Designing a minibinder against RimM

The target is the bacterial ribosome maturation factor RimM: MVLGLITAPYGVRGWVRVKPYTQTPDGLSRYPTWWIGVGGEWRPMRVEGYRVHGRGGIAKLEGCLDRSEAEAYVRCEVAVPRSVLPETGEGEFYWVDLIGLRVESLDGSFLGEVSGILETGAHPVIRVVSERERLIPFVEQVVKEVDLERRVMRVDWGADF

The starting binder is: QSREEEFREFEADLDALAEIIAGSDRTAAFMPLFRYYEERFGAEFPDELAALDRRLRERLRLQ

Here is the predicted structure of the unmutated complex.
């Protein structure tokens, strides 16, 4: 399960900036080993440190000692085996599981696919993309069904919005 | 939760979202979201929605 992306070096001692796909910016801190996708190959790397930094985090990976080595990990994906993720509560979803779901209105019209989540405060907004972008609130009044097995989300949201 | 509390949470979410997308190419996708909430709360909170509309248009630089 891909849970983040390394975006840049941080400093000169081998730290990297990470964009987490977890519900909270500190969600990746629960996993002492990350799998890093390097050149199409997944490599396990121990996480020696992780700190929240802005909307994301910074991480110190085992064996990554300076900025030059950190540069090698830029644009690499961060994954963990799904078996190590905590179980979600009733009605809760990992944001990573929502990415790529087909979004249909209640009348069956295709609105697009979930491409991202915007954290606003009390209720997140999902980005749904087809020929255009729609911003749909992730609230019970709107999101009526999330079916992760069929990869479908049904929303009370008209195609003309 | 009362309807007033529900509206205030929605109002805060839209203010926060507008701050996130200000200056981006996403403002066209924002207005349908505001219109959706206007339809749900317009009869109950007309003055509050009018004030919110003015504030959001200014922040997003809409005409």
């Amino acid at each position: 399960m891909v849970l983040g992306l390394i975006t840049a070096p941080y400093g000169v001692r081998g730290w990297v900036r990470v964009k987490p796909y977890t519900q909270t910016p500190d969600g990746l801190s629960r996993y002492p080993t990350w799998w890093i996708g390097v050149g199409g190959e997944w490599r396990p790397m121990r996480v020696e440190g992780y700190r929240v930094h802005g909307r994301g985090g910074i991480a110190k990976l085992e064996g990554c000692l300076d900025r030059s080595e950190a540069e090698a990990y830029v644009r690499c994906e961060v994954a963990v085996p799904r078996s190590v993720l905590p179980e979600t509560g009733e009605g809760e979803f990992y944001w990573v599981d929502l990415i790529g779901l087909r979004v249909e209105s209640l009348d069956g019209s295709f609105l697009g696919e979930v491409s991202g989540i915007l954290e606003t405060g009390a209720h997140p907004v999902i980005r749904v993309v087809s020929e255009r972008e729609r911003l749909i609130p992730f609230v019970e009044q709107v999101v009526k069904e999330v079916d992760l097995e069929r990869r479908v989300m049904r929303v009370d949201w008209g195609a003309d919005f | 939760q009362s309807r007033e509390e529900e509206f205030r949470e929605f109002e805060a979410d839209l203010d926060a979202l507008a701050e996130i997308i200000a200056g981006s190419d996403r403002t066209a996708a924002f207005m349908p979201l505001f219109r959706y909430y206007e339809e749900r709360f317009g009869a109950e909170f007309p003055d509050e929605l009018a004030a919110l509309d003015r504030r959001l248009r200014e922040r997003l630089r809409l005409q």

Every structure and outcome here is computed, with each effect judged by comparing predicted interfaces rather than by measurement.

1. Hypothetically, would I20M with R26M make this binder worse at binding the target or better? Better, the prediction says. On the binder's first helix, M20 keeps the isoleucine's contact with target T120 and also reaches L118. On its second helix, R26 formed a salt bridge with target E133 but sat near the positive R127, whereas neutral M26 packs against R127. Added packing and relief from repulsion may outweigh the lost bridge, though neither mutation is tested alone. This mutant becomes the current lead.

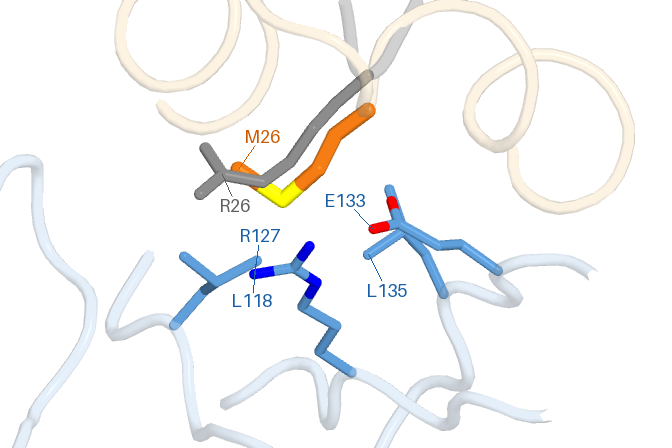
R26M is shown near target L118, R127, E133 and L135, with the old side chain gray, the new one orange and target residues blue. Dashes in these pictures mark polar contacts in a single prediction; a bond that most other predictions lack is treated as absent in the text.

2. Would the P32K mutant hurt the binder's grip on the target? No, it is predicted to improve it. Proline in the second helix touched target F161. Lysine keeps that contact, hydrogen-bonds to the backbone of D160 and lies against R132, despite their like charges. The new bond probably helps, and replacing proline may also steady the helix. P32K joins the current lead.

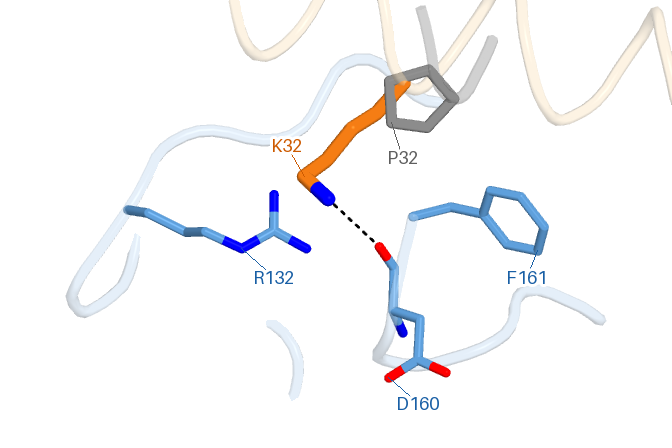
P32K is shown with target R132, D160 and F161.

3. After F30K, does the binder bind the target more or less avidly? Far less avidly, the modelling suggests. Binder F30 only grazed target L135, and the mutant cannot be placed on the target with confidence. So small a contact hardly explains the loss, but a charge here might disturb the binder's own packing. F30 stays.

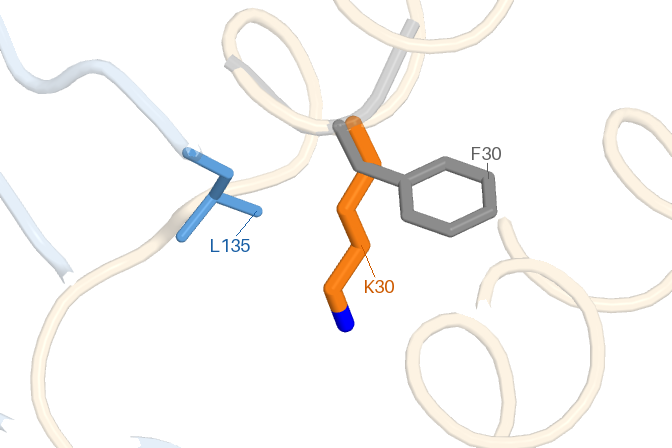
F30K is shown beside target L135.

4. Would K32R with Y36I make for a worse binder or a better one? Much worse, by prediction, with no reliable binding arrangement. In the current lead, K32 bonds to the backbone of target D160, and Y36, a helical turn along, rests against target V142, W157 and F161. Isoleucine may be too short to cover that hydrophobic patch, though arginine could share the blame. Both are dropped.

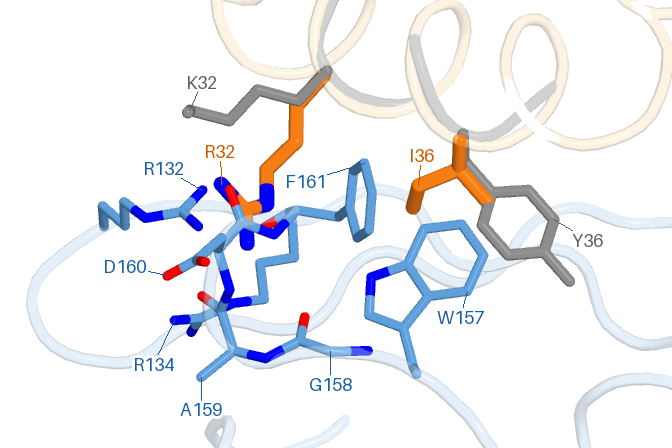
K32R and Y36I, laid onto the earlier design's pose, are shown near target R132, W157, D160 and F161.

5. Would combining D13N and L33M weaken the binder's hold? No, it is expected to strengthen it. Binder D13 hydrogen-bonded to target H123 and the backbone of A122. Neutral N13 bonds to T120 and the backbone of H123, and nestles against all three loop residues. Binder M33 keeps leucine's contacts with target P137 and W157 and adds V125 and L135, as a flexible chain spreading over a hydrophobic surface might. Either could account for the gain, and both enter the current lead.

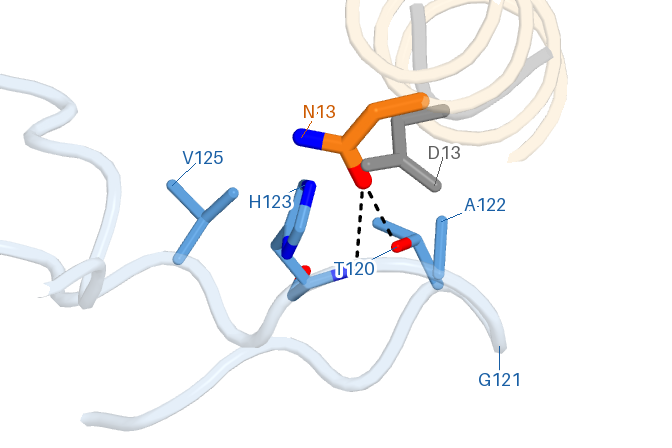
D13N is shown with target T120, G121, A122, H123 and V125.

6. After E6H and N13H, is binding more or less avid? Far less, according to the prediction. Binder E6 only brushed target Q141, and H6 finds no lasting partner. H13 still bonds to target T120 and touches H123, but loses the contact with A122 and the bond to the H123 backbone. A ring may fit this loop less well than a small amide, although E6H could contribute. The current lead stands.

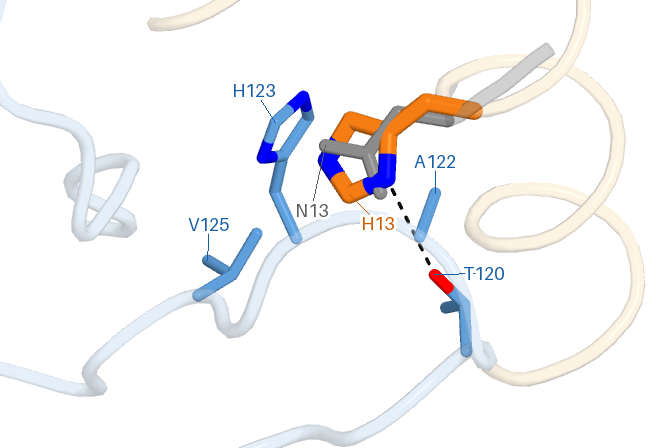
N13H is shown with target T120, A122, H123 and V125.

7. Hypothetically, would F10A, F30A and L49V together worsen binding or improve it? The prediction is an improvement. Binder positions 10 and 49, on the first and third helices, make no stable target contact before or after, and A30 grazes target L135 just as F30 did. Elsewhere, binder L17 trades target L118 and V125 for L135, and binder Y36 picks up V142. The smaller side chains may let the helices settle differently, but the contacts give no clear explanation. All three are carried forward.

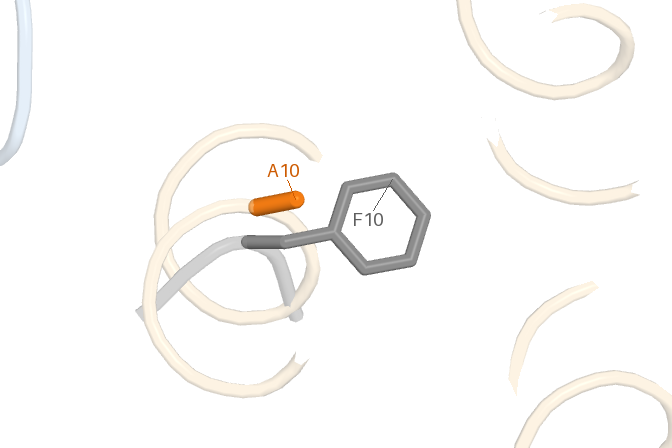
F10A is shown, with no target residue close enough to be drawn.

8. Would A29D with Y37I hurt the binder's grip? Yes, predicted binding falls sharply, and no convincing complex emerges. Binder A29 sat against the target strand at E133, R134 and L135, while binder Y37 touched P137. Aspartate would bring bulk and a negative charge next to E133, and isoleucine might fall short of P137. Either could be responsible, and neither is kept.

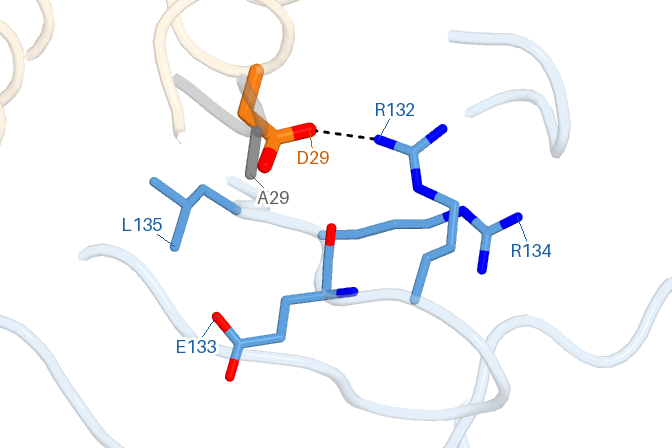
A29D is shown with target R132, E133, R134 and L135.

9. With M26K and K32V, does the binder bind more or less avidly? Much less avidly, in the computed comparison. Binder M26 now lies against target L118 and L135. K26 gives up L118 and forms a salt bridge with E133, but puts a positive charge near R127, much as the original arginine did. V32 still touches target F161 but loses the backbone bond to D160. Both changes plausibly cost something, and the current lead is unchanged.

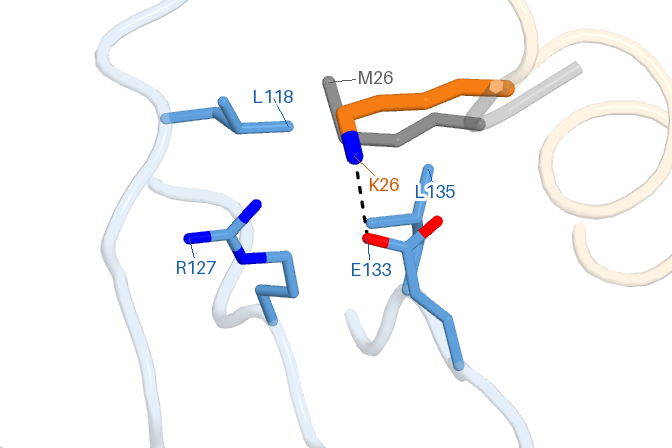
M26K is shown with target L118, R127, E133 and L135.

10. Would M20H leave the binder worse or better at binding? Worse, as predicted here. Histidine keeps methionine's contact with target L118, adds T120 and hydrogen-bonds to the backbone of E119. However, binder N13 loses its bond to target T120 and its contact with A122, and binder M33 loses target V125. The local gain seems to come at the expense of the fit elsewhere, so M20 stays.

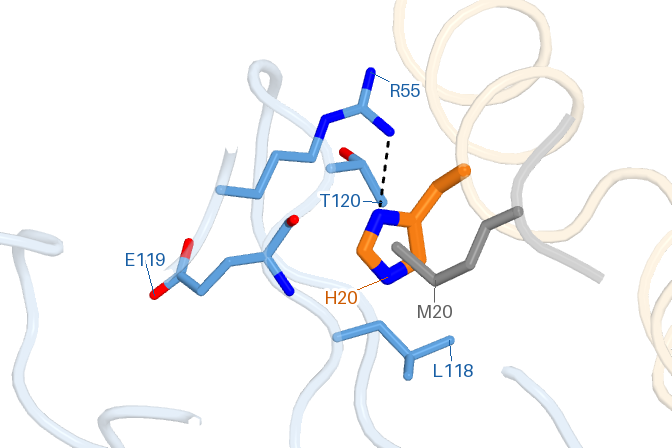
M20H is shown with target R55, L118, E119 and T120.

11. Would the Y36V mutant loosen the binder's grip? Yes, the predicted loss is large, and the binder has no dependable placement. With just one mutation, the loss can be assigned to this position. Valine is hydrophobic, but probably too short to replace the ring that spanned target V142, W157 and F161. Y36 is retained.

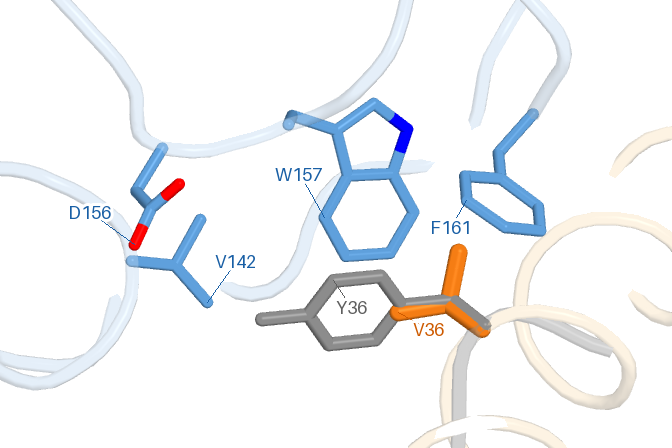
Y36V, laid onto the earlier design's pose, is shown with target V142, D156, W157 and F161.

12. After A16I and L17F, does avidity rise or fall? It is predicted to fall steeply, leaving the binding arrangement uncertain. Both first-helix residues lay against target T120, and binder L17 also reached L135. Enlarging the two together may crowd a close fit, though their effects cannot be separated. The mutant is set aside.

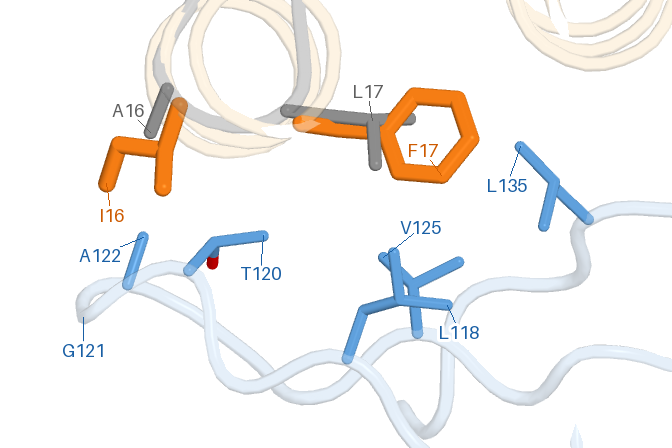
L17F and A16I, laid onto the earlier design's pose, are shown near target L118, T120, V125 and L135.

13. Hypothetically, would A16R with Y36W make binding worse or better? Worse, the modelling indicates. Binder R16 touches target T120 as alanine did, and W36 covers the same V142, W157 and F161 as tyrosine. Binder N13 gains a bond to the backbone of target A122 but no longer packs against A122 or H123. That shift may matter, but it does not reveal which mutation is at fault. Neither is adopted.

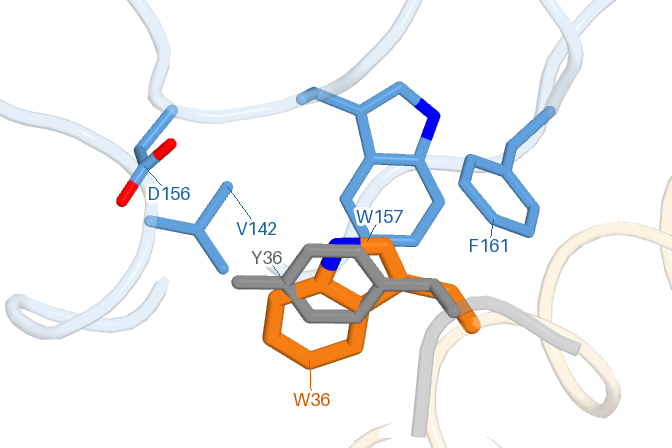
Y36W is shown with target V142, D156, W157 and F161.

14. Would K32M with Y36N hurt the binder's hold? Yes, severely in the prediction, which yields no trustworthy complex. Methionine cannot make lysine's side-chain bond to the backbone of target D160, and small, polar asparagine is a poor chemical match for V142, W157 and F161. The loss fits a need for a large ring at binder position 36, though K32M may add to it. The current lead remains.

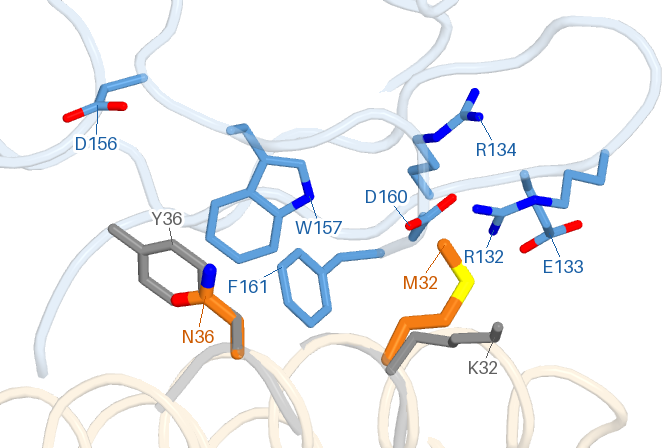
Y36N and K32M, laid onto the earlier design's pose, are shown near target R132, W157, D160 and F161.

15. After E9S, M20Y and M26Y, does the binder bind more or less avidly? Far less avidly, by the computed result. Binder S9 scarcely reaches target H123, to which E9 hydrogen-bonded. Y20 adds target E119 and T120 to its L118 contact, while Y26 leaves L118 and bonds to target E41 and R127. Meanwhile, binder N13 again loses its T120 bond and A122 contact. The rings may shift the binder from its best position, but no one mutation can be blamed. All three are discarded.

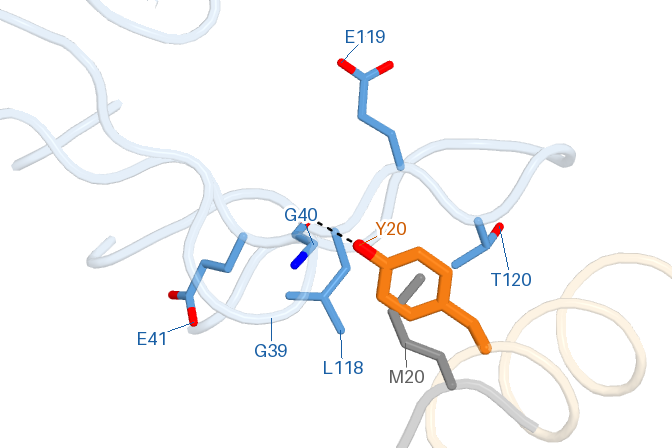
M20Y is shown near target E41, L118, E119 and T120.

16. Would N13Y with I21S make this a worse binder or a better one? Far worse is the prediction, with no confident placement on the target. Tyrosine may be too large for the spot where N13 bonded to target T120 and H123. Binder I21 only skimmed target L118 and L135, but serine there could weaken the binder's own hydrophobic packing. Neither is kept.

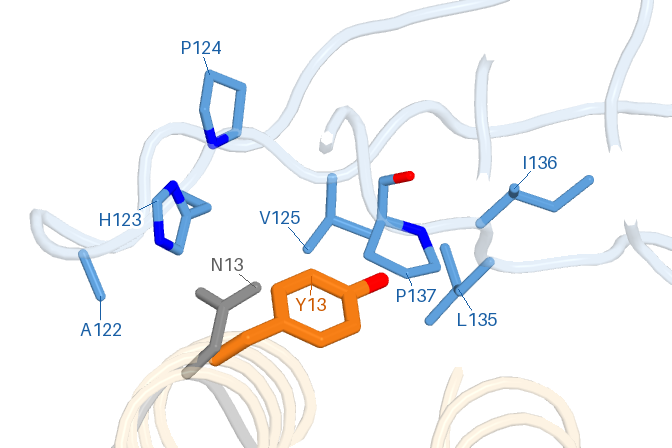
N13Y, laid onto the earlier design's pose, is shown near target A122, H123, P124 and V125.

The best design is the mutant from trial 7, carrying F10A, D13N, I20M, R26M, F30A, P32K, L33M and L49V. It is predicted to bind far better than the starting binder, and its interface is modelled with confidence.

Its sequence is: QSREEEFREAEANLDALAEMIAGSDMTAAAMKMFRYYEERFGAEFPDEVAALDRRLRERLRLQ

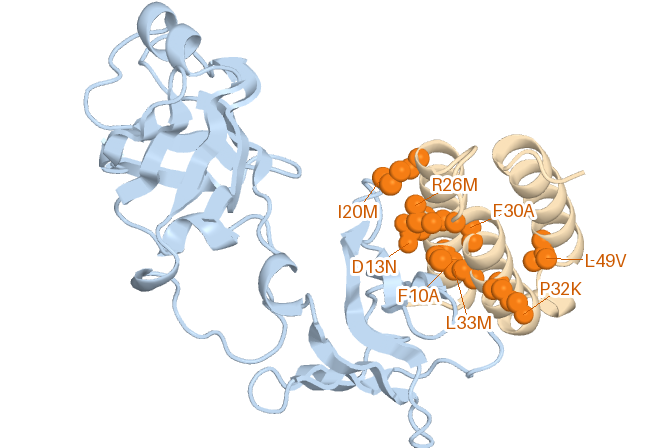
The final complex is shown with the target pale blue, the binder pale orange and side chains that differ from the start as orange spheres.

Against RimM, the predictions favor two helices that cover a hydrophobic surface and form hydrogen bonds at its edges. The clearest preference is at binder position 36, where tyrosine spans target V142, W157 and F161. Flexible methionines at binder positions 20 and 26 suit target L118, and one at 33 suits V125, L135, P137 and W157. At the edges, the favored binder residues are a small amide at 13 for the target's T120 to H123 loop, and lysine at 32 for the D160 backbone and F161. Binder A16, L17 and A29 supply close packing, supported by E9 at target H123 and Y37 at target P137.

Single mutations argue against valine at binder position 36, lysine at 30 and histidine at 20. Combined mutations argue, less certainly, against rings at 13, extra bulk at 16 and 17, a negative charge at 29, and a positive charge at 26 beside target R127. New contacts are not enough in these predictions when they come with the loss of established ones.